# Reading a minibinder's interface with TEN1

The target is CST complex subunit TEN1, isoform X1, from Mormyridae.

Target sequence: MPVFLQKKKSSAREMLPEPGVFHFPWEISSVQEGAAVRTYGRLLSYQPEASEAVLSSQHLSVQYDITVHTAFVEPFLPLLHSHYIVLGDVERTEGDGVMVRARVLNCVDGINLALLQQAIMEQRHYLQERDGEAPVQPTAE

Starting binder: GYSFIQFVVDVVEYFPFDVDDVKELAEDLGDDDLVEALEKVEEGGIPSNYEEFNKFIKKIMEIIENRPDISEKEKKYTKLQLKAFLKVNQ

Here is the predicted structure of the unmutated complex.
């Protein structure tokens, strides 16, 4: 049985966070504090006494690690090296660090990462077109 | 704000373990088409394997494709995201 059934079950009625914009892992360090994000990575480590996990990904031979605070999604079964999607809020830490306070941390082993990456790019293109045409920003100069 | 497209993506992330939670949220949003689709999946039971999970994902993609209020670009990226979750077990 693949490990994708090993995800934190939570009641959507009790707490449904703001929808996060999907970001590539290498972009999380530049996201505004307090913003809701979705991103992915392989579970590299979990320290339950600190409620802290690390998701790792590689892009162009560079490793990008994302610290995840897990208190709101515990207990969960940590499947090391499995792929996870995290939905949460970005928090800045000391030393110019960043972490994601998870509201959802789901194992998605078996995911087609290439298709997910393509979907993220297409969503970003759509949002840029929509927001660039929105009357919010007065290009009406 | 919380859109229908974002709700559909969240359904994928919560499924297969608690369709009732997702259905209650769809009811709170007032989206009768999604509630009806979830009820039809529920009639077949809670998915417990890749085949049933994939059938649910494909049903959601069908609902998206038939919604006239969703742009073709939104349909495109949402279907790609849903396809990324399809499990290969054959």
């Amino acid at each position: 049985m693949p490990v994708f059934l090993q995800k934190k079950k939570s009641s959507a009625r009790e707490m449904l966070p703001e929808p996060g914009v999907f970001h590539f892992p290498w972009e999380i360090s530049s996201v505004q504090e307090g913003a809701a994000v979705r991103t992915y990575g392989r579970l590299l480590s979990y320290q339950p006494e600190a409620s802290e996990a690390v998701l790792s990904s590689q892009h162009l031979s560079v490793q990008y690690d994302i610290t995840v605070h897990t208190a709101f999604v515990e207990p969960f079964l940590p499947l090391l090296h499995s792929h996870y999607i995290v939905l949460g809020d970005v928090e800045r830490t000391e030393g110019d660090g960043v972490m994601v306070r998870a509201r959802v941390l789901n194992c998605v082993d078996g995911i087609n990462l290439a298709l997910l990456q393509q979907a993220i790019m297409e969503q970003r293109h759509y949002l840029q077109e929509r927001d660039g045409e929105a009357p919010v920003q007065p290009t009406a100069e | 704000g919380y859109s229908f497209i974002q709700f559909v993506v969240d359904v994928v992330e919560y499924f297969p373990f608690d369709v009732d939670d997702v259905k209650e949220l769809a009811e709170d949003l007032g989206d009768d088409d999604l509630v009806e689709a979830l009820e039809k999946v529920e009639e077949g039971g809670i998915p417990s394997n890749y085949e049933e999970f994939n059938k649910f994902i494909k049903k959601i993609m069908e609902i998206i494709e038939n919604r006239p209020d969703i742009s073709e670009k939104e349909k495109k990226y949402t279907k790609l995201q849903l396809k990324a979750f399809l499990k290969v077990n054959q």

Every structure and binding outcome here is computed, and none has been measured.

## Candidate 1

Does the starting binder, our first baseline, benefit from asparagine in place of Asp10, tryptophan in place of Tyr50 and lysine in place of Glu74? Asp10 forms a salt bridge with target Arg38, Tyr50 has no consistent contact, and Glu74 rests against target Tyr126.

Computed binding goes down. No reliable binding arrangement emerges, and the replacements cannot be judged separately.

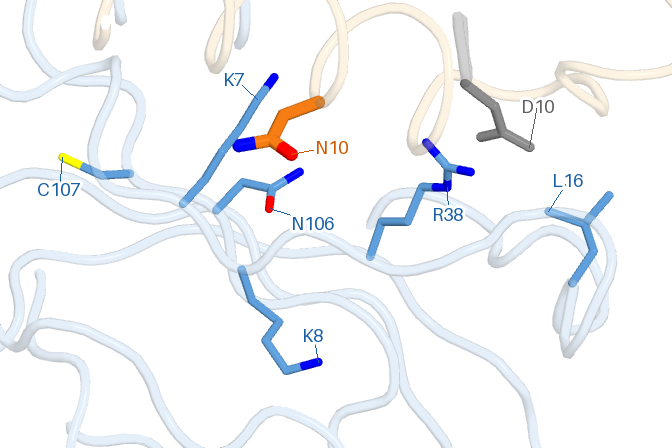
Asparagine in place of Asp10, overlaid on the baseline pose near target Arg38, with the old side chain gray, the new orange and target residues blue. Throughout, dashed lines are the polar contacts of just the one model drawn; only those that persist from model to model count as bonds in the text.

## Candidate 2

Binder Leu80, in helix 5, lies against target Gln118 and Ala119. What happens with arginine in place of Leu80?

The calculation strongly disfavors it and cannot place the binder with confidence. A long, charged side chain probably fits poorly where leucine covers the target helix.

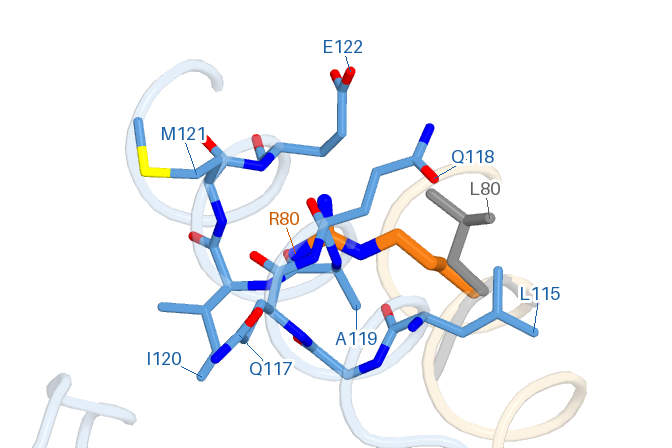
Arginine in place of Leu80, overlaid on the baseline pose near target Gln118 and Ala119.

## Candidate 3

How does the binder fare with tryptophan in place of Glu13, arginine in place of Lys83 and leucine in place of Ala84? Glu13 pairs with target Arg38 and hydrogen-bonds through its backbone to Asn106. Lys83 grazes target Leu115. Ala84 nestles against target Asn112, Leu115 and Leu116, sharing a backbone hydrogen bond with Asn112.

It scores far below the baseline, with no dependable pose. Losing the salt bridge or crowding the alanine's site could each contribute.

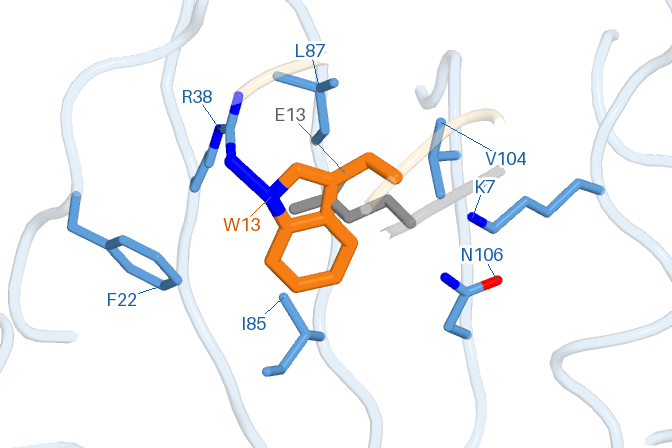
Tryptophan in place of Glu13, with target Arg38, Ile85 and Asn106.

## Candidate 4

Binder Tyr77 lies across target Glu122, Gln123 and Tyr126, while Pro16 and Tyr50 make no steady contact. What follows from valine in place of Pro16, phenylalanine in place of Tyr50 and glutamate in place of Tyr77?

Computed binding falls sharply, and the pose becomes uncertain. Trading a ring for a negative charge beside target Glu122 is a plausible cause, though it is not tested alone.

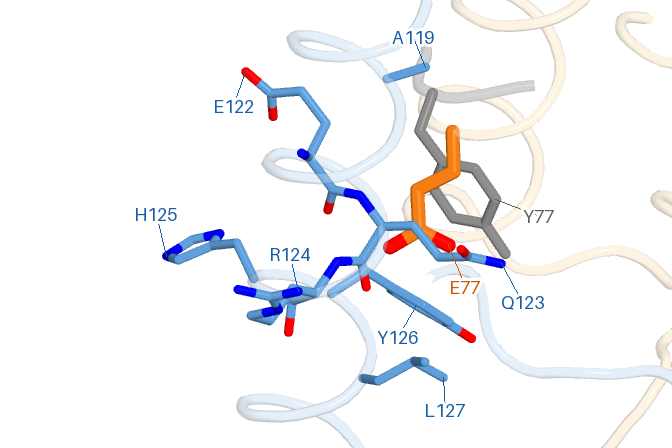
Glutamate in place of Tyr77, overlaid on the baseline pose near target Glu122 and Tyr126.

## Candidate 5

What does leucine in place of Asp10 do alone, given that the aspartate pairs with target Arg38?

It is predicted to be beneficial and becomes the baseline. Leu10 lightly brushes target Leu16 and Leu87, and binder Tyr2 gains a hydrogen bond to the backbone of target Pro17, though binder Lys76 packs less against target Glu122. These nonpolar neighbors may suit leucine better than a charge.

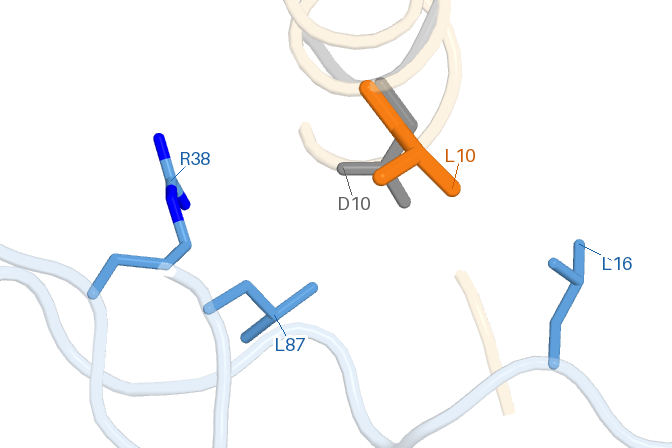
Leucine in place of Asp10, with target Leu16, Arg38 and Leu87.

## Candidate 6

Binder Glu13 pairs with target Arg38, touches Ile85 and makes its backbone bond to Asn106. How is lysine in place of Glu13 received?

The replacement is predicted to be strongly deleterious, leaving no trustworthy pose. Reversing the charge likely turns attraction to target Arg38 into repulsion.

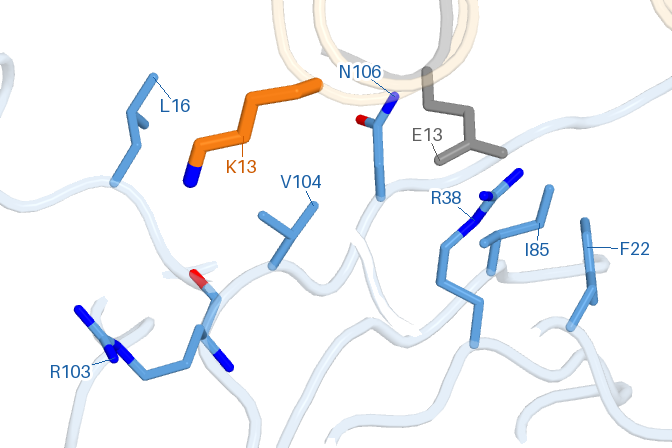
Lysine in place of Glu13, overlaid on the baseline pose near target Arg38 and Asn106.

## Candidate 7

Binder Tyr2, in a loop, leans on target Pro19 and hydrogen-bonds to the backbone of Pro17. What about isoleucine in place of Tyr2?

This scores below the baseline. Ile2 still meets target Pro19, as binder Leu10 now does, and binder Lys76 regains its packing on target Glu122. The hydrogen bond is gone, however, suggesting that tyrosine's hydroxyl matters.

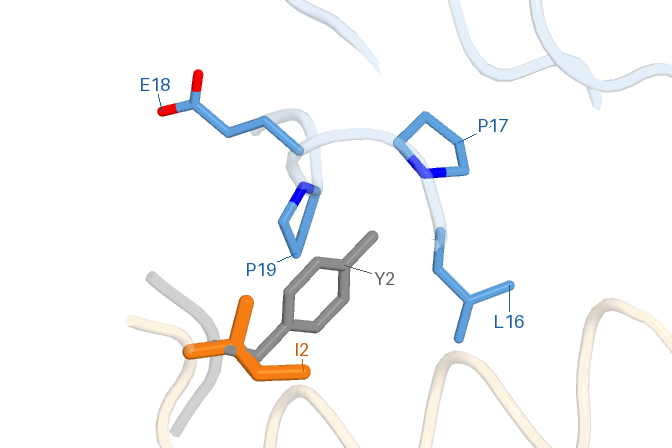
Isoleucine in place of Tyr2, with target Pro17 and Pro19.

## Candidate 8

Binder Lys76 forms a salt bridge with target Glu122. Does arginine in place of Lys76 make a difference?

Computed binding goes up, and Arg76 joins the baseline. It keeps the bridge and also lies against Glu122. Elsewhere, binder Asp21 meets target Ala12 and binder Asp28 pairs with target Arg13, so the gain may not be local.

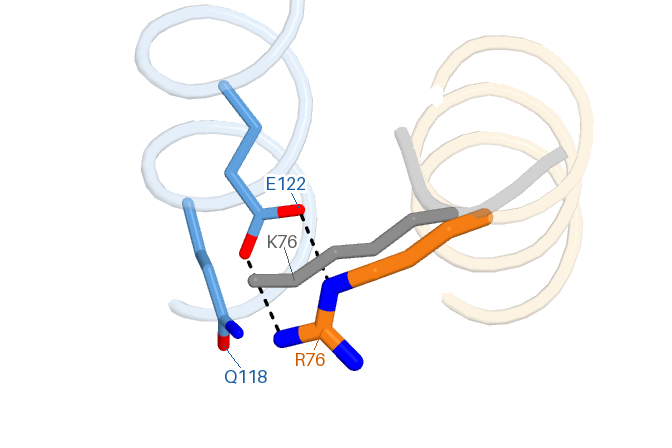
Arginine in place of Lys76, with target Gln118 and Glu122.

## Candidate 9

Val88, in the binder's tail, has no regular target contact. What comes of proline in place of Val88?

It is predicted to be neutral, and valine stays. Pro88 just reaches target Gly110, while binder Asp21 leaves target Ala12. The position seems peripheral.

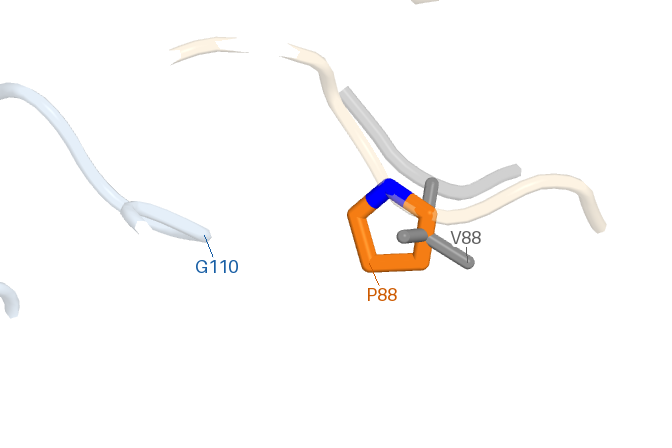
Proline in place of Val88, with target Gly110.

## Candidate 10

Glutamine in place of Glu13 keeps the shape of the binder residue that pairs with target Arg38, but drops its charge. How does that fare?

The calculation disfavors it. Gln13 hydrogen-bonds to target Arg38, touches Ile85 and retains the backbone bond to Asn106. A neutral hydrogen bond apparently cannot stand in for the salt bridge.

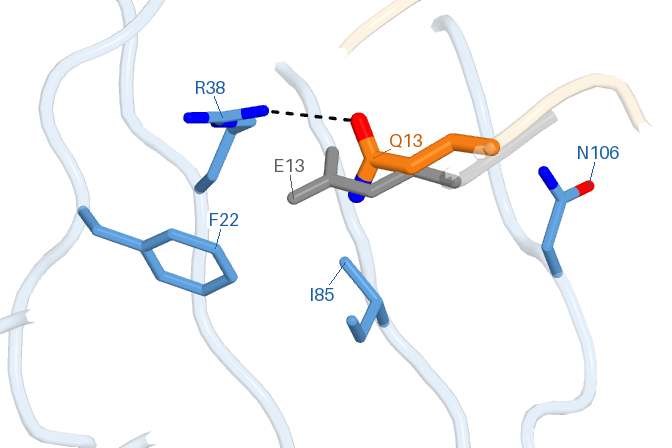
Glutamine in place of Glu13, with target Arg38, Ile85 and Asn106.

## Candidate 11

Binder Glu74 now both touches and hydrogen-bonds to target Tyr126. What is the effect of alanine in place of Glu74?

Computed binding drops. Ala74 still touches Tyr126 but loses the hydrogen bond, so the carboxylate probably contributes. Binder Leu10 also gains target Pro17, and binder Asp21 loses target Ala12.

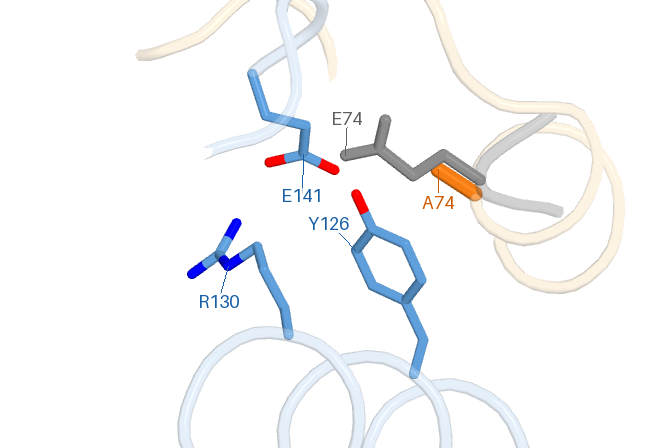
Alanine in place of Glu74, with target Tyr126 and Arg130.

## Candidate 12

Arginine in place of Glu74 offers target Tyr126 a different polar partner, long and positive. How does it compare?

It scores far below the baseline. The binder adopts a different pose, with Arg74 touching Tyr126 but not hydrogen-bonding to it. Repulsion from nearby target Arg130 may explain why this costs more than alanine.

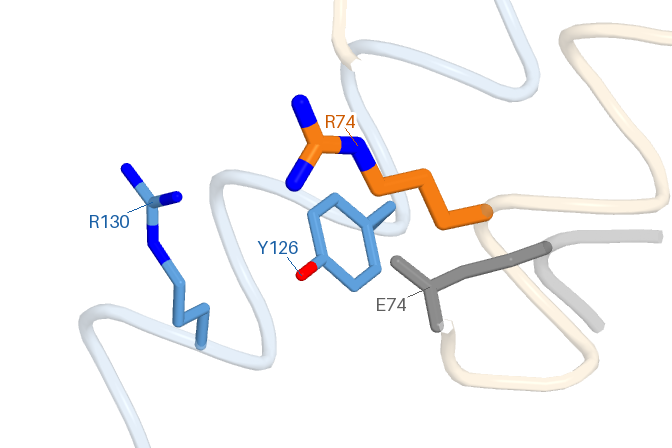
Arginine in place of Glu74, with target Tyr126 and Arg130.

## Candidate 13

What results from valine in place of Leu10, phenylalanine in place of Glu13 and proline in place of Lys73? Leu10 touches target Leu16, Glu13 pairs with target Arg38, and Lys73 rests on target Tyr126 while pairing with Glu129.

The combination is predicted to be deleterious. Val10 meets target Pro19, Phe13 keeps only the backbone bond to target Asn106, and Pro73 keeps only Tyr126. The lost salt bridges may matter, but other contacts fade too, and no replacement is isolated.

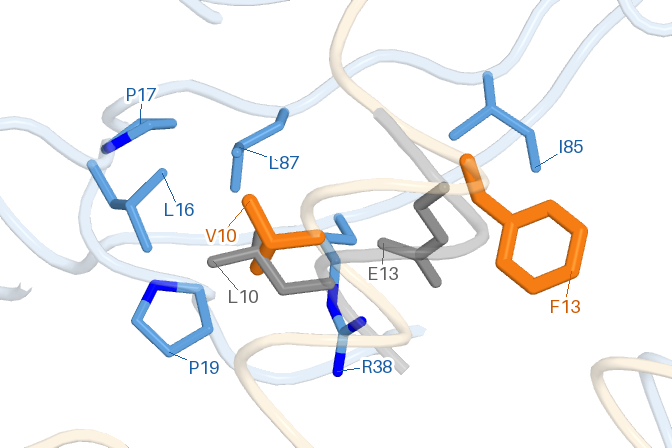
Phenylalanine in place of Glu13 and valine in place of Leu10, with target Leu16, Pro19 and Arg38.

## Candidate 14

Binder Glu24 hydrogen-bonds to the backbone of target Ala12, Arg76 pairs with target Glu122, and Ala84 sits against target Asn112, Leu115 and Leu116. Where do isoleucine in place of Glu24, tyrosine in place of Arg76 and leucine in place of Ala84 lead?

Computed binding goes far down, with no settled pose. Leu84, shared with candidate 3, may be too bulky, although the other replacements could also contribute.

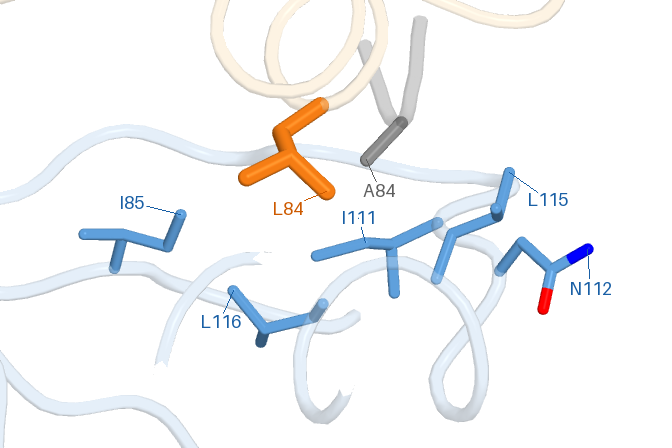
Leucine in place of Ala84, with target Asn112, Leu115 and Leu116.

## Candidate 15

Glycine in place of Arg76 removes the binder side chain that lies against and pairs with target Glu122. What does the calculation make of that?

It scores about level with the baseline, which keeps arginine. Gly76 makes no steady contact, and binder Leu10, Asp21 and Asp28 lose contacts too. The bridge appears dispensable, and the contacts do not explain why glycine matches arginine when lysine does not.

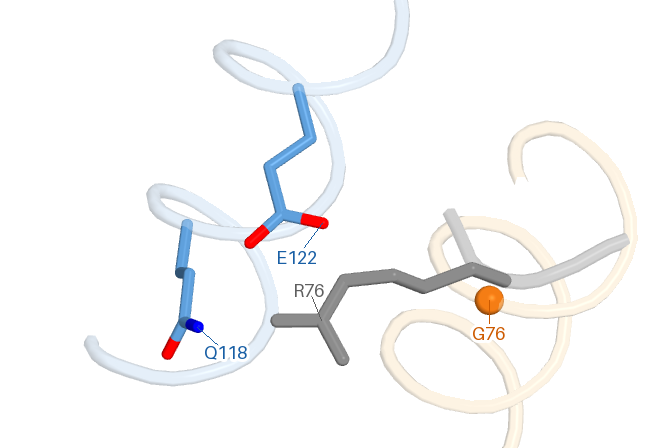
Glycine in place of Arg76, with target Gln118 and Glu122.

## Candidate 16

Binder Glu13 bonds to target Arg38 and Asn106, with nonpolar residues close by. How does isoleucine in place of Glu13 do?

It is disfavored by the calculation. Ile13 settles against target Leu87 and Val104 but loses both the salt bridge and the backbone bond. Nonpolar contact seemingly does not repay that loss.

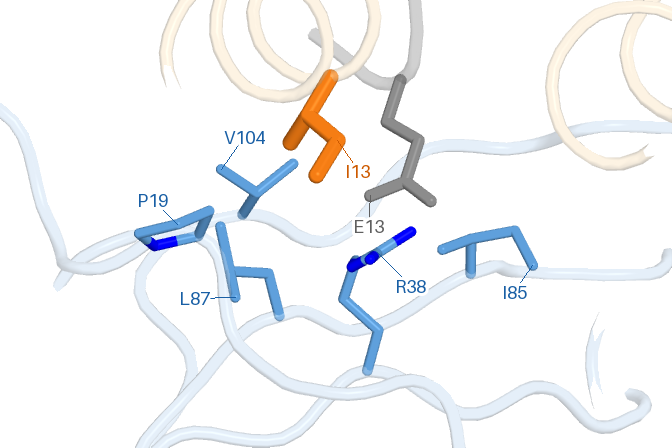
Isoleucine in place of Glu13, with target Arg38, Leu87 and Val104.

## Candidate 17

Binder Gln6 touches target Pro19, Asp31 has no steady contact, and Gln81 touches target Leu116. What happens with glutamate in place of Gln6, tyrosine in place of Asp31 and histidine in place of Gln81?

Computed binding rises greatly, and all three enter the baseline. His81 lies against target Leu116 and Ala119, while Glu6 and Tyr31 make no consistent contact. Binder Phe7 gains target Leu16, and binder Asp21 and Asp28 lose target Ala12 and Arg13. The histidine ring may fit the target helix better, but the credit cannot be divided.

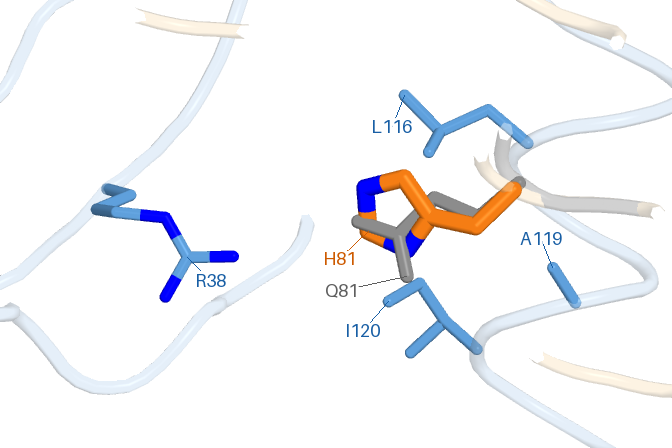
Histidine in place of Gln81, with target Leu116, Ala119 and Ile120.

## Candidate 18

Binder Leu10 now only skims target Pro17, Arg38 and Leu87. What does phenylalanine in place of Leu10 bring?

The calculation is essentially indifferent, so leucine remains. Phe10 rests on target Leu16 and Pro17, but binder Phe7 and Tyr14 respectively lose those same partners. The ring seems to redistribute contact without adding much.

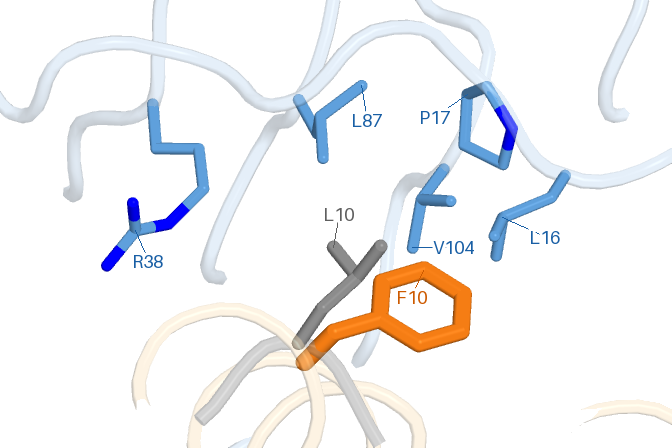
Phenylalanine in place of Leu10, with target Leu16, Pro17 and Leu87.

## Candidate 19

How do tyrosine in place of Arg76, arginine in place of Lys83 and leucine in place of Ala84 fare together? Arg76 pairs with target Glu122, Lys83 grazes target Leu115, and Ala84 tucks against target Asn112, Leu115 and Leu116.

They score far below the baseline, and the binder's placement is unresolved. Every candidate containing Leu84 behaves this way, which suggests crowding, though leucine is never tried there alone.

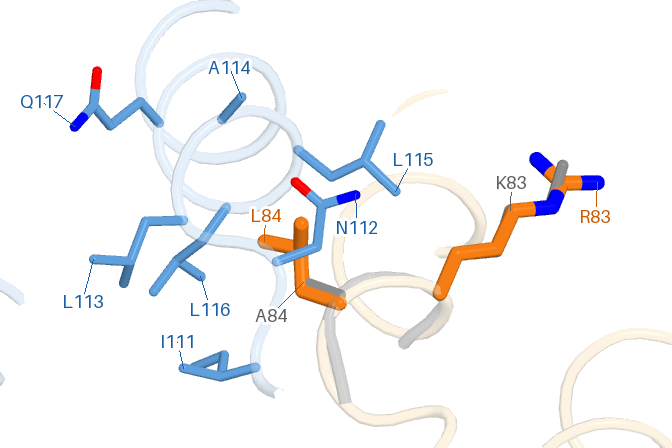
Leucine in place of Ala84 and arginine in place of Lys83, overlaid on the baseline pose near target Asn112 and Leu115.

## What the predictions favor

The overall best is candidate 17, which carries Glu6, Leu10, Tyr31, Arg76 and His81. It scores far above the starting binder, with a confidently predicted interface.

Final binder: GYSFIEFVVLVVEYFPFDVDDVKELAEDLGYDDLVEALEKVEEGGIPSNYEEFNKFIKKIMEIIENRPDISEKEKRYTKLHLKAFLKVNQ

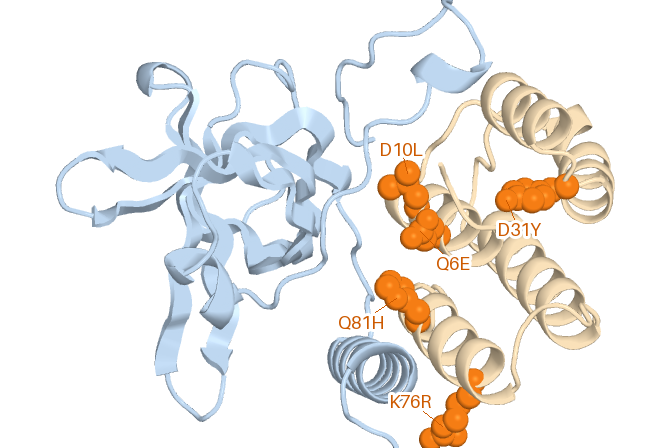
The final complex, with the target pale blue, the binder pale orange and side chains that differ from the start as orange spheres.

Against the target's strands, the predictions favor glutamate at binder position 13, paired with target Arg38 and backbone-bonded to Asn106. Beside it, position 10 does well with leucine or phenylalanine. Binder Tyr2, Phe7 and Tyr14 cover the target loop around Leu16, and position 2 appears to need a hydrogen-bonding side chain.

Along the target helix from Leu115 to Glu129, the favored design presents Tyr77, Leu80, His81 and a small Ala84, with Glu74 beside target Tyr126 and Lys73 paired with target Glu129. Binder Phe85 adds nonpolar contact with target Ile85, Val108 and Ile111. Position 76 accepts arginine or glycine, and position 88 tolerates proline.

The predictions argue most clearly against positive charge at binder positions 13, 74 and 80, and against giving up either glutamate at 13 or 74. Bulk at 84 and an acid at 77 also look unfavorable, though that evidence comes only from combined replacements.